# An antibody Fv against ribonuclease P protein component 2

The target was ribonuclease P protein component 2 from Candidatus Aenigmatarchaeota archaeon.

Target sequence: MKLKSMPSLRAKKRYVVFKLHTEDELSYANVRNAVYGSLEEWLGQKEMAVADVRLIQNLWNPKSHTGFIRCGHQHADAVSMGLALVHQIGDSKVAFQTVGVAGTIKSGKRKLEHARY

Starting Fv, numbered sequentially along each chain: VH: EVKLVESGEGLVKPGGSLKLSCAASGFTFRWFDMSWVRQTPEKRLDWVAYIKYNGSQKYYADTVKGRFTISRDNARNTLYLQMSSLKSEDTAMYYCTRDEGPEEGHGMDVWGTGTTVTVSS VL: DIVMTQSQKFMSTSVGDRVSVTCKASQNINNNLAWYQQKSGQSPKVVIYSASNRYSGVPDRFTGSGSGTDFTLTISNVQSEDLAEYFCHQSYSYPRTFGGGTKLEIK

Computed backbone of the complex, before any changes:
């Protein structure tokens, strides 16, 4: 059976919107590795797959160090906790701040506009 | 150090079958979506197939639906493309690519060196 | 299917010049557009994602612009190593599709 061209975008999902606090410039690749590594340690490989986690590359802002992690709606709190566990990327000290949790990208962008750091 | 290496090149007749493999190294393969992209002799790039990092979703170009199957073995860091009912139009260089997934729309940031499939009488 | 059109198959330029490669989508794709560079004998490499963001390691002389249906890759101060074919790619919907390519030649 062939799959339809449209993915199952209607599955309940959430966006964990974050600010990464650091004095250094970090590449997307290093941020992605740190995020996925911490979430996998926190959730385990099985739950990581169930959570349907995805750091969204085109929503990563390399200047402001803000980004979006899409996940299943029941895993938003666990994702936020896993981010909070990251203290270092490479040689750089970092801290993740969950700015908010949103149901749409548009809502998440509004949360970033109103955030205080 | 991030590396994708395809294998399984072949010359096959129309209607034949071939299985391509892609070995990944230098990154944690199970964290990344993957795609196959092919480049025709005319240099046109055609996206062929996509598979989610956990294997739970697969998408195919209309021109290969029902004939090609993408799969992955995360324990062996390997991506596959099973091709059947091959046509001359399938003649191309096939690239394994690391992909960021569907709607959030961006490029495939790591490409393999490619493997050649030739379908001819 | 979303058709991506690069109407210029070939472009000639000189070192130091500014050149623009255009791409038109058959429907609105918002900013879901990437640009790839492919040098002779090599695999494609992404240079721009999300229409206007440079990929890591891409020189500042590469600039992406546009949204909706009309997109442009601009190379300022063209260098000899920019000799390549350039492809646009939409990731708005499946099937994901590429433009036909624009080959940049340096005189």
């Amino acid at each position: 059976m062939k799959l339809k061209s449209m993915p199952s975008l209607r599955a309940k999902k959430r966006y964990v919107v974050f600010k990464l606090h650091t004095e250094d410039e970090l590449s997307y690749a290093n941020v992605r590795n740190a995020v996925y590594g911490s979430l996998e340690e926190w959730l385990g490989q099985k739950e990581m797959a169930v959570a349907d986690v995805r750091l969204i590359q085109n929503l990563w802002n390399p200047k402001s160090h803000t980004g979006f992690i899409r996940c299943g709606h029941q895993h938003a709190d666990a994702v936020s906790m896993g981010l909070a566990l990251v203290h270092q990327i490479g040689d750089s000290k970092v801290a993740f701040q969950t700015v908010g949790v949103a149901g749409t990208i548009k809502s998440g962008k509004r949360k970033l506009e109103h955030a205080r750091y | 150090e991030v590396k994708l290496v395809e294998s399984g090149e072949g010359l096959v007749k129309p209607g034949g079958s071939l299985k391509l493999s892609c070995a990944a190294s230098g990154f944690t393969f199970r964290w990344f979506d993957m795609s196959w992209v092919r480049q025709t002799p005319e240099k046109r790039l055609d996206w062929v197939a996509y598979i989610k990092y956990n294997g739970s979703q697969k998408y195919y170009a209309d021109t290969v639906k029902g004939r090609f199957t993408i799969s992955r073995d995360n324990a062996r860091n390997t991506l596959y493309l099973q091709m059947s009912s091959l046509k001359s139009e399938d003649t191309a260089m096939y690239y394994c690519t690391r992909d960021e997934g569907p709607e959030e729309g961006h490029g495939m940031d790591v490409w393999g060196t490619g493997t050649t499939v030739t379908v001819s009488s | 299917d979303i058709v991506m059109t690069q109407s210029q198959k070939f472009m000639s330029t000189s070192v130091g010049d500014r050149v623009s490669v255009t791409c038109k989508a058959s429907q609105n794709i918002n900013n879901n557009l990437a640009w790839y560079q492919q040098k002779s004998g090599q695999s494609p490499k992404v240079v721009i994602y999300s229409a206007s963001n440079r990929y890591s390691g891409v020189p500042d002389r590469f600039t992406g612009s546009g949204s909706g249906t009309d997109f442009t890759l601009t190379i300022s101060n063209v260098q000899s190593e920019d000799l390549a074919e350039y492809f646009c790619h939409q990731s708005y919907s499946y099937p994901r599709t590429f433009g036909g390519g624009t080959k940049l030649e340096i005189k």

Every structure and binding outcome here is a computed prediction, with no affinity measurement behind it.

## CDR-H1 and its neighbours

With the starting design as the reference, step 1 changed H: arginine 30 to leucine and L: asparagine 53 to arginine. H: and L: mark the antibody's heavy and light chains, and residues without a prefix belong to the target. H:Arg30 had formed a salt bridge with Glu40, while L:Asn53 only grazed Asn58.

Predicted binding was greatly reduced, and the variant was set aside. No reliable pose emerged, so there were no new contacts to read. Leucine cannot pair with a carboxylate, which may have mattered, but the bulky new arginine could equally have been responsible.

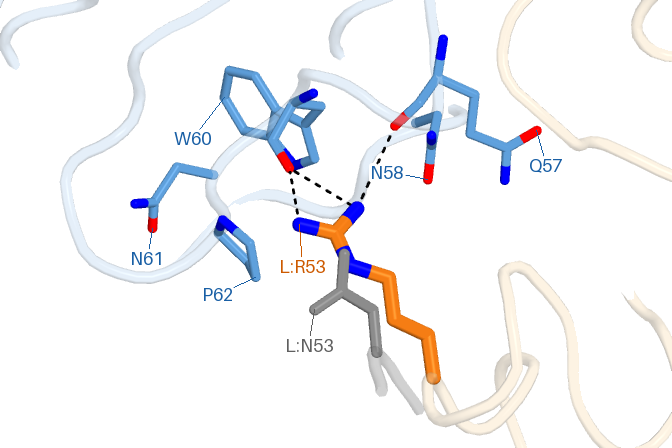
L: asparagine 53 to arginine near the target's Gln57, Asn58 and Trp60, with the old side chain in gray, the new one in orange and target residues in blue. In every panel, a dashed line is a polar contact in that particular model; a bond that most other predictions lack is treated as absent in the text.

Step 2 made three substitutions: H: tryptophan 31 to tyrosine, H: aspartate 33 to isoleucine and L: tyrosine 94 to glycine. H:Trp31 had lain against Asn33, Tyr36 and Gly37 on a target helix and hydrogen-bonded to Glu40. H:Asp33 had paired with Arg54, and L:Tyr94 had no lasting contact.

Here too predicted binding was sharply reduced, and the complex could not be modelled with confidence. A smaller ring on the helix and the loss of a charge partner for Arg54 were both plausible causes.

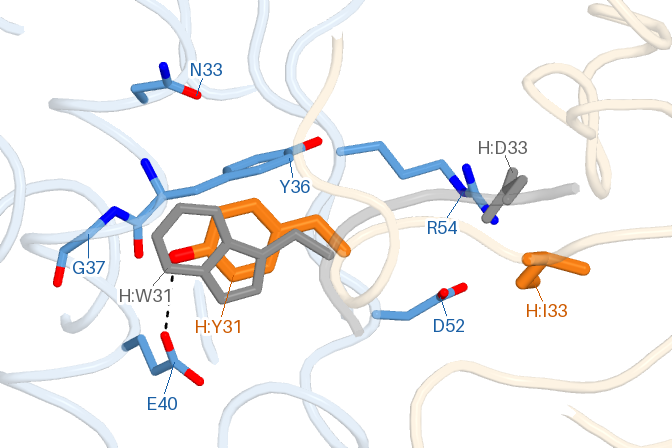
H: tryptophan 31 to tyrosine and H: aspartate 33 to isoleucine, with the target's Asn33, Tyr36, Glu40 and Arg54.

In step 3 came H: glycine 101 to isoleucine and L: tyrosine 94 to lysine. The glycine, in CDR-H3, had just brushed Arg54, and the tyrosine had made no regular contact.

Predicted binding was essentially unchanged, so the reference stayed. The pose shifted and H:Ile101 settled against Arg54 and Ile56, while L:Lys94 found no steady partner. The contacts did not explain why the extra packing brought no gain.

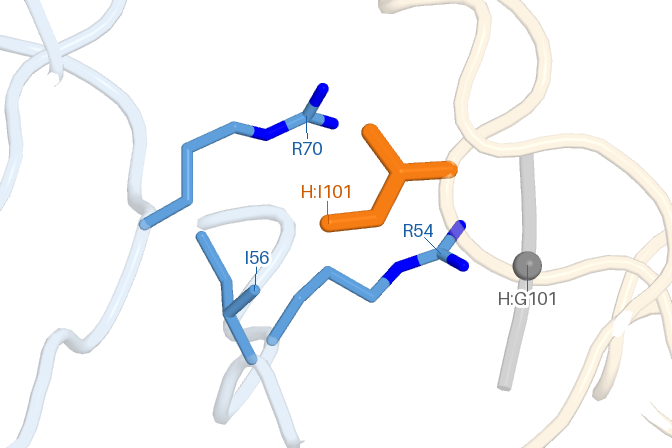
H: glycine 101 to isoleucine beside the target's Arg54, Ile56 and Arg70.

Step 4 combined H: tryptophan 31 to tyrosine, H: lysine 52 to arginine and H: histidine 106 to arginine. The tryptophan had covered the helix around Tyr36. H:Lys52 had formed a salt bridge with Asp52, close to the like charge of Arg54, and H:His106 had rested on Gln57.

This combination reduced predicted binding and gave no dependable pose. It shared the loss of the tryptophan with step 2, which raised a suspicion, although the two arginines could not be excluded.

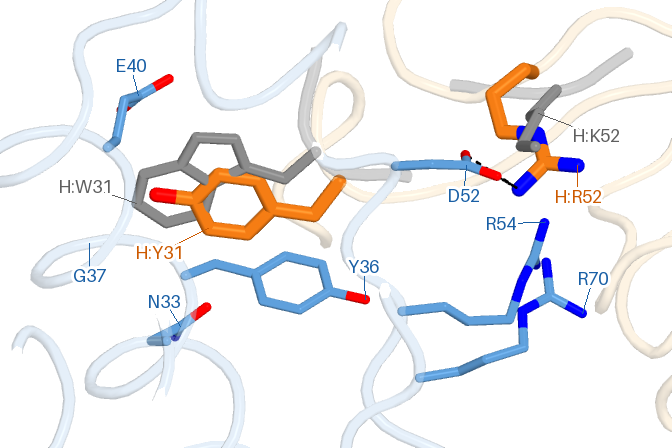
H: tryptophan 31 to tyrosine and H: lysine 52 to arginine, with the target's Tyr36, Glu40, Asp52 and Arg54.

## CDR-H2 and the light-chain edge

Step 5 changed H: tyrosine 50 to glycine and L: serine 50 to glutamate. Both original residues had made only glancing contact, the tyrosine with Arg54 and the serine with Asn58.

Predicted binding was reduced, with no trustworthy placement of the antibody. Such slight contacts offered little explanation. Removing a large ring may have left neighbouring side chains unsupported, or the glutamate may have fitted poorly beside Asn58.

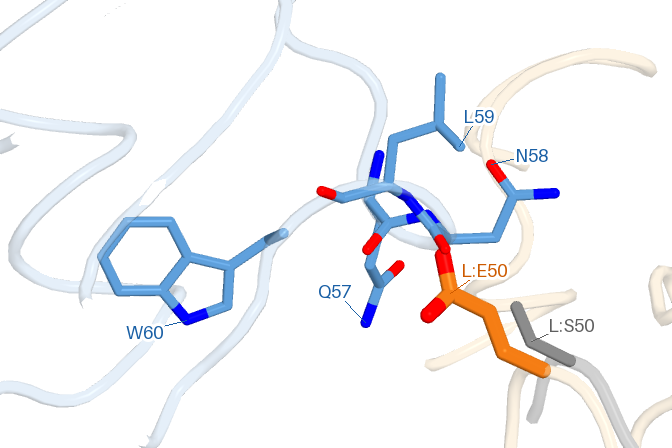
L: serine 50 to glutamate, laid onto the earlier design's pose near the target's Gln57, Asn58, Leu59 and Trp60.

Step 6 paired L: asparagine 32 to glutamine with L: serine 50 to arginine. L:Asn32 had hydrogen-bonded to Asn58, which the serine touched lightly.

The result was reduced predicted binding and another uncertain pose. Glutamine keeps the amide but carries it one carbon farther out, which can spoil a hydrogen bond, and arginine needs far more room than serine. Either might have disturbed the fit around Asn58.

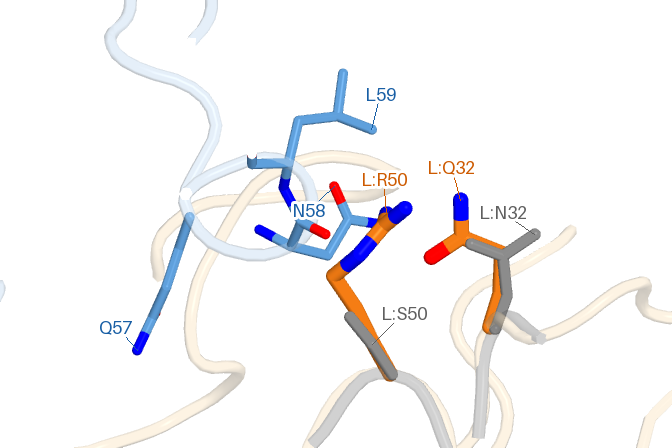
L: serine 50 to arginine and L: asparagine 32 to glutamine, laid onto the earlier design's pose beside the target's Gln57, Asn58 and Leu59.

For step 7, the substitutions were H: tyrosine 53 to glutamate and L: serine 50 to histidine. H:Tyr53 had made hydrogen bonds to the backbone of Met48 and Val53, while the serine sat at the margin of Asn58.

Once more predicted binding was reduced, and no pose was convincing. Glutamate lacks the reach and the donor hydroxyl of tyrosine, a possible cause. Acidic, basic and aromatic replacements for L:Ser50 had now all accompanied losses, hinting at a preference for a small residue, though none was tested alone.

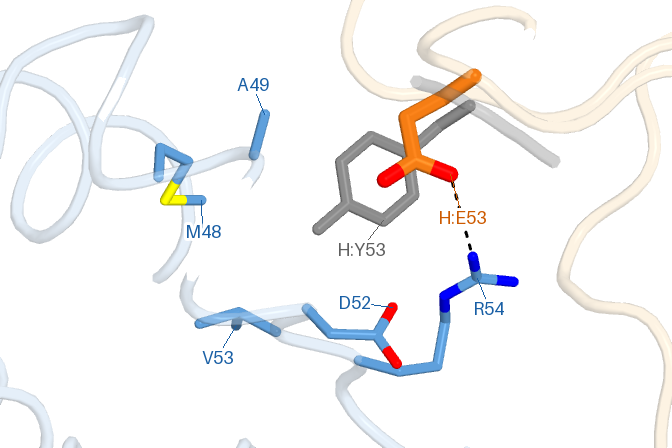
H: tyrosine 53 to glutamate, with the target's Met48, Ala49, Asp52, Val53 and Arg54.

## The heavy-chain loops around Arg32, Arg54 and Arg70

Step 8 changed H: phenylalanine 32 to isoleucine and H: glutamate 104 to aspartate. H:Phe32 had leaned on Arg32. H:Glu104 had touched Ile56, formed a salt bridge with Arg70 and hydrogen-bonded through its backbone to Asn58.

Predicted binding was improved, and this variant became the reference. In a shifted pose, H:Ile32 still met Arg32, while H:Asp104 kept only the backbone bond to Asn58. H:Thr28 gained packing and a hydrogen bond with Asn33, and H:Trp31 lost its bond to Glu40. Since the gain came despite a lost salt bridge, the smaller side chains may have let the loops seat better overall.

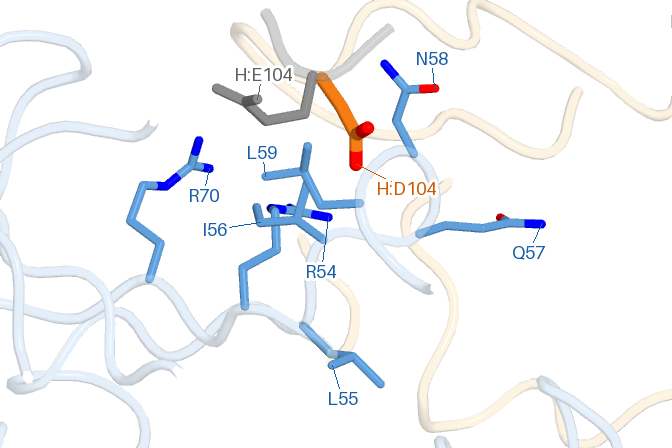
H: glutamate 104 to aspartate among the target's Ile56, Gln57, Asn58 and Arg70.

Step 9 introduced H: asparagine 54 to arginine and L: tyrosine 94 to threonine. H:Asn54 had been skimming Met48 and Ala49, and L:Tyr94 still had no consistent partner.

A large reduction in predicted binding followed, without a credible pose, and neither substitution was kept. Lysine at L:94 had appeared tolerable in step 3, so suspicion leaned toward a long, charged arginine crowding the helix near Ala49. A structural role for the light-chain residue remained possible.

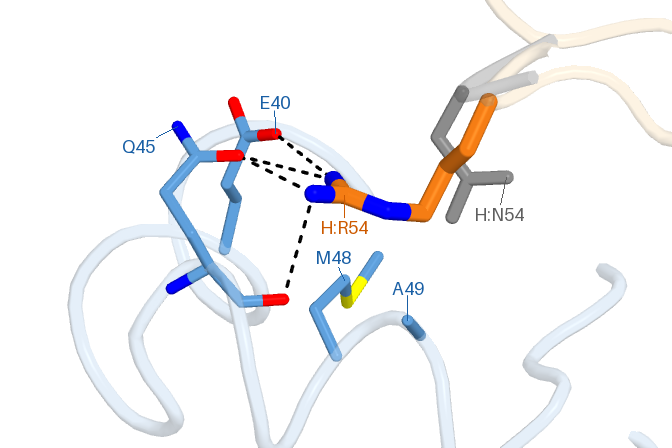
H: asparagine 54 to arginine near the target's Glu40, Gln45, Met48 and Ala49.

Step 10 made H: tryptophan 31 to tyrosine together with two reversions, H: isoleucine 32 to phenylalanine and H: aspartate 104 to glutamate. The tryptophan had spanned Asn33, Tyr36, Gly37 and Glu40, the isoleucine had met Arg32, and the aspartate's backbone had bonded to Asn58.

Predicted binding was strongly reduced, and the reference held. In the shifted pose, H:Tyr31 hydrogen-bonded to Glu40 and, through its backbone, to Arg32, but packed only on Asn33 and Tyr36. H:Phe32 stayed on Arg32, and H:Glu104 left Asn58 for Tyr15, Ile56 and Arg70. Packing of H:Thr28 on Asn33 and H:His106 on Gln57 also disappeared. Undoing step 8 presumably cost something, and the narrower ring may have added to the loss.

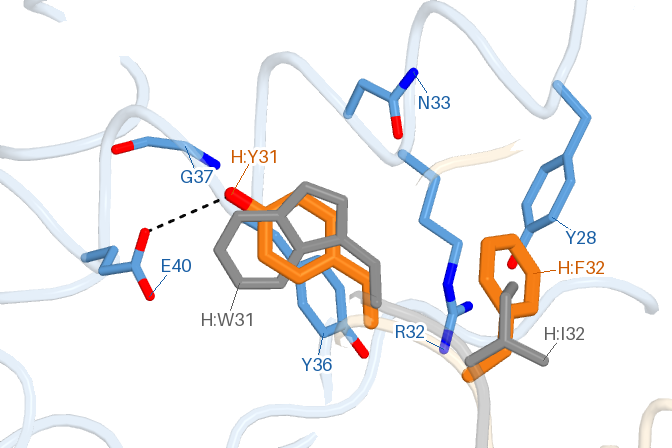
H: tryptophan 31 to tyrosine and H: isoleucine 32 to phenylalanine, with the target's Arg32, Asn33, Tyr36, Gly37 and Glu40.

Step 11 changed H: lysine 52 to arginine, H: glutamate 103 to aspartate and H: histidine 106 to arginine. The lysine had paired with Asp52, the glutamate with both Lys13 and Arg70, and the histidine had lain against Gln57 and Asn58.

These substitutions improved predicted binding, and all three were carried forward. As the pose moved, H:Arg52 kept the salt bridge, bonded to the backbone of Val53 and packed on Arg54 despite their like charges. H:Asp103 retained Arg70 and exchanged Lys13 for a hydrogen bond to Tyr15, while H:Arg106 rested on Gln57. Elsewhere, H:Gln57 gained bonds to Asp52 and Arg54, H:Asp104 bonded to the backbone of the target's Gln57, and H:Tyr53 let go of Val53.

Arginine's flat guanidinium group can donate several hydrogen bonds at once, which probably suited this loop. Both arginines had also been in step 4, so the tyrosine at H:31 now looked the likelier cause of that loss.

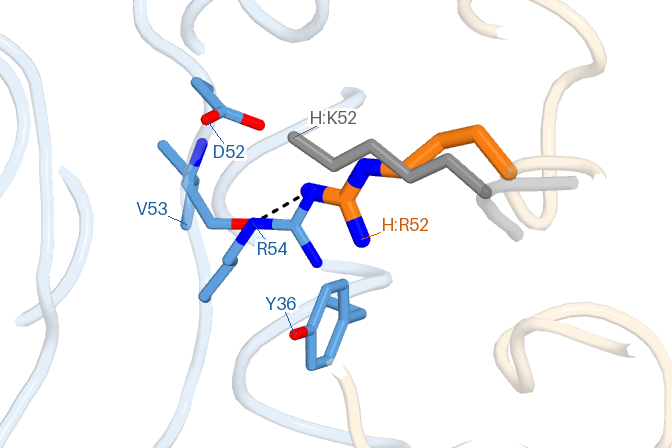
H: lysine 52 to arginine, with the target's Tyr36, Asp52, Val53 and Arg54.

## The Asn33 helix and the Gln57 patch

Step 12 brought H: isoleucine 32 to tyrosine and H: glutamate 100 to serine. The isoleucine had packed against Arg32. H:Glu100, a salt-bridge partner of Arg32 in the starting design, by now only grazed Gln57.

Predicted binding was improved, giving a new reference. H:Tyr32 stayed against Arg32, H:Ser100 had no stable contact, and L:Tyr49 gained packing on Asn58. Removing an unpaired charge may have lowered the cost of shedding water at the interface. Tyrosine can also stack with arginine, but aromaticity alone was a weak explanation, since phenylalanine had been replaced in an earlier gain.

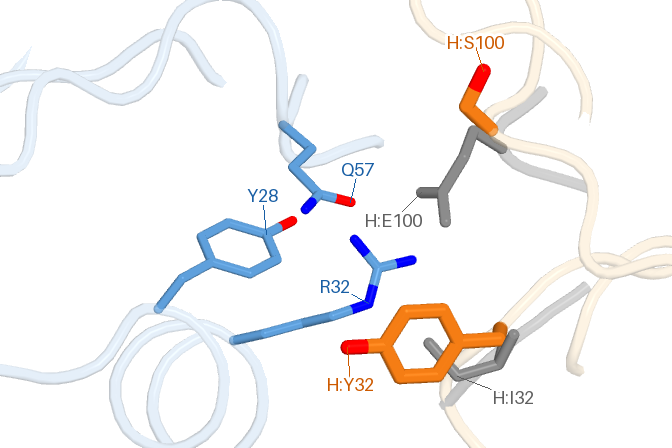
H: isoleucine 32 to tyrosine and H: glutamate 100 to serine, with the target's Tyr28, Arg32 and Gln57.

In step 13 the substitutions were H: threonine 28 to tyrosine and H: arginine 106 to phenylalanine. The threonine had packed on Asn33 and hydrogen-bonded to it, and the arginine had lain against Gln57.

The pair improved predicted binding and was adopted into the reference. H:Tyr28 covered Ala29 and Asn33 and bonded to Asn30, while H:Phe106 remained on Gln57. New hydrogen bonds joined H:Trp31 to Asn33, H:Arg52 to the backbone of Met48, and H:Tyr53 to Glu40. L:Tyr49 lost its packing on Asn58, and H:Arg30 lost its salt bridge with Glu40, which was evidently dispensable here. Wider coverage of the helix may have helped, as may a neutral ring where no charge partner had appeared.

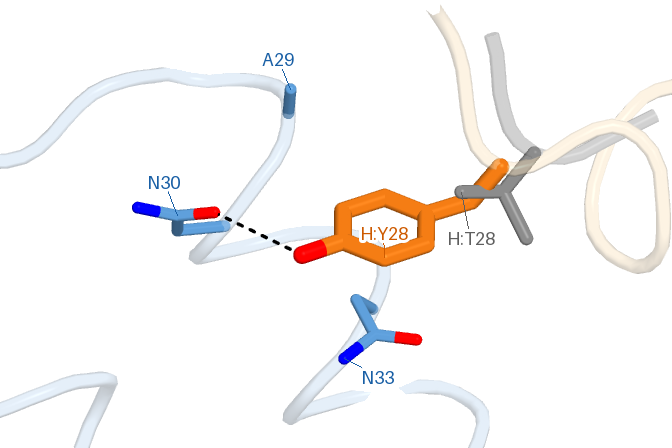
H: threonine 28 to tyrosine against the target's Ala29, Asn30 and Asn33.

Step 14 changed H: arginine 52 to lysine and H: aspartate 104 to glutamate. H:Arg52 had paired with Asp52, packed on it and on Arg54, and bonded to the backbone of Met48 and Val53. H:Asp104 had nestled against Ile56 and Gln57, bonding to the backbone of Gln57 and Asn58.

Although both charges were preserved, predicted binding was greatly reduced, and the reference stood. H:Lys52 kept the salt bridge but neither backbone bond, and H:Glu104 merely touched Ile56. H:Tyr53 lost Glu40 and H:Gln57 lost its bond to Arg54, while H:Arg30 recovered its salt bridge. Bonds to a backbone demand precise geometry, so shape and length probably mattered beyond charge.

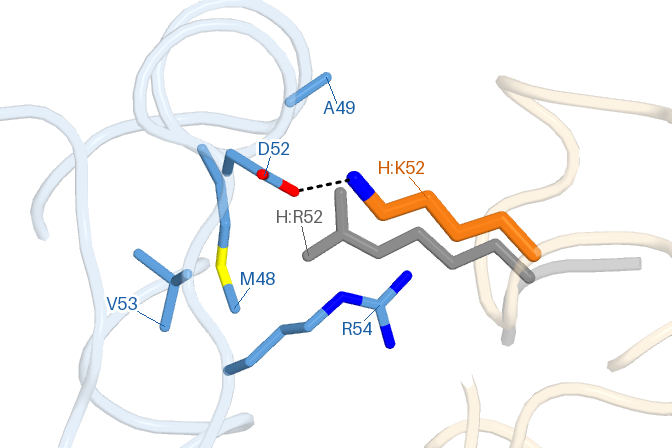
H: arginine 52 to lysine, with the target's Met48, Asp52, Val53 and Arg54.

Step 15 tried H: tyrosine 53 to asparagine and H: aspartate 104 to leucine. The tyrosine had packed on Tyr36 and Glu40 and hydrogen-bonded to the latter. The aspartate had held the stretch from Ile56 to Asn58.

Predicted binding was reduced by a wide margin, and the variant was dropped. With the pose displaced, H:Asn53 only brushed Arg54, and H:Leu104 lay on Asn58 without hydrogen bonds. H:Tyr28 lost its hold on the helix, although H:Arg30 and H:Trp31 regained their polar links to Glu40. Asparagine was probably too short to replace the ring, and leucine's side chain could not accept bonds from the backbone.

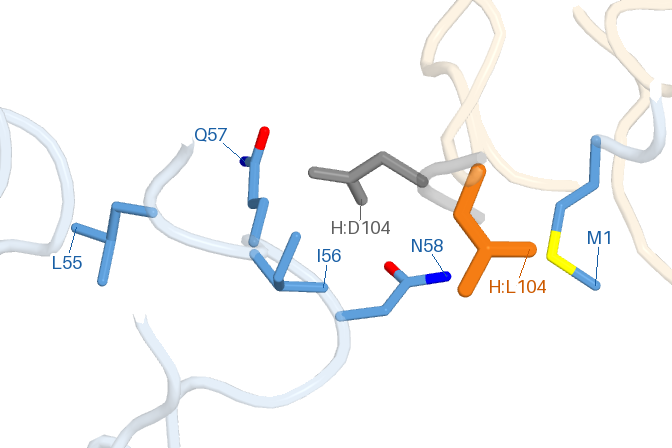
H: tyrosine 53's partner substitution, H: aspartate 104 to leucine, beside the target's Leu55, Ile56, Gln57 and Asn58.

## What this target wants from a binder

The best design was the one from step 13, with a confidently modelled interface and predicted binding greatly improved over the start. Its new residues were H:Tyr28, H:Tyr32, H:Arg52, H:Ser100, H:Asp103, H:Asp104 and H:Phe106.

Its sequence: VH: EVKLVESGEGLVKPGGSLKLSCAASGFYFRWYDMSWVRQTPEKRLDWVAYIRYNGSQKYYADTVKGRFTISRDNARNTLYLQMSSLKSEDTAMYYCTRDSGPDDGFGMDVWGTGTTVTVSS VL: DIVMTQSQKFMSTSVGDRVSVTCKASQNINNNLAWYQQKSGQSPKVVIYSASNRYSGVPDRFTGSGSGTDFTLTISNVQSEDLAEYFCHQSYSYPRTFGGGTKLEIK

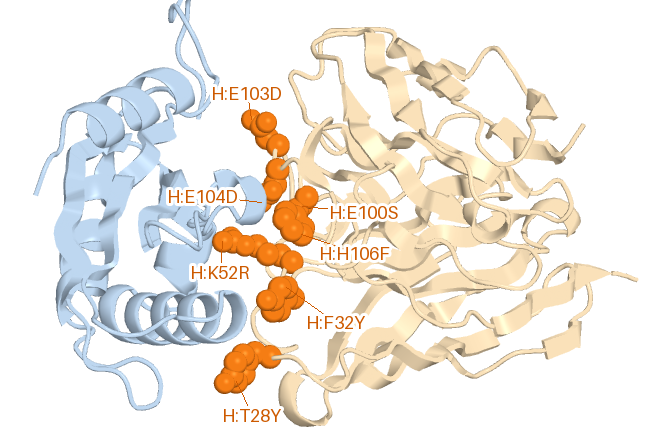
The whole final complex, with the target in pale blue, the binder in pale orange and the side chains that differ from the start as orange spheres.

Because substitutions always came in groups, the preference at any one position remained an inference. Along the helix from Ala29 to Glu40, the predictions favored broad aromatic side chains able to form hydrogen bonds: H:Tyr28, H:Trp31 and H:Tyr53, with H:Tyr32 against Arg32.

At the Asp52–Arg54 loop, they favored H:Arg52, which combined a salt bridge with backbone bonds, while H:Asp33, H:Tyr50 and H:Gln57 engaged Arg54. From Ile56 to Asn58, they favored the short carboxylate of H:Asp104, with H:Phe106 on Gln57 and the small L:Ser50 bonding to Asn58. The backbones of H:Pro102 and H:Asp103 held Arg70, and a small neutral residue sufficed at H:100.

The predictions disfavored variants that shrank H:Trp31 or H:Tyr53, enlarged L:Ser50, placed arginine at H:54, returned lysine to H:52, or put glutamate or leucine at H:104. Overall, they favored aromatic coverage of the helix and well-fitted hydrogen bonds to the target's backbone over simply preserving salt bridges.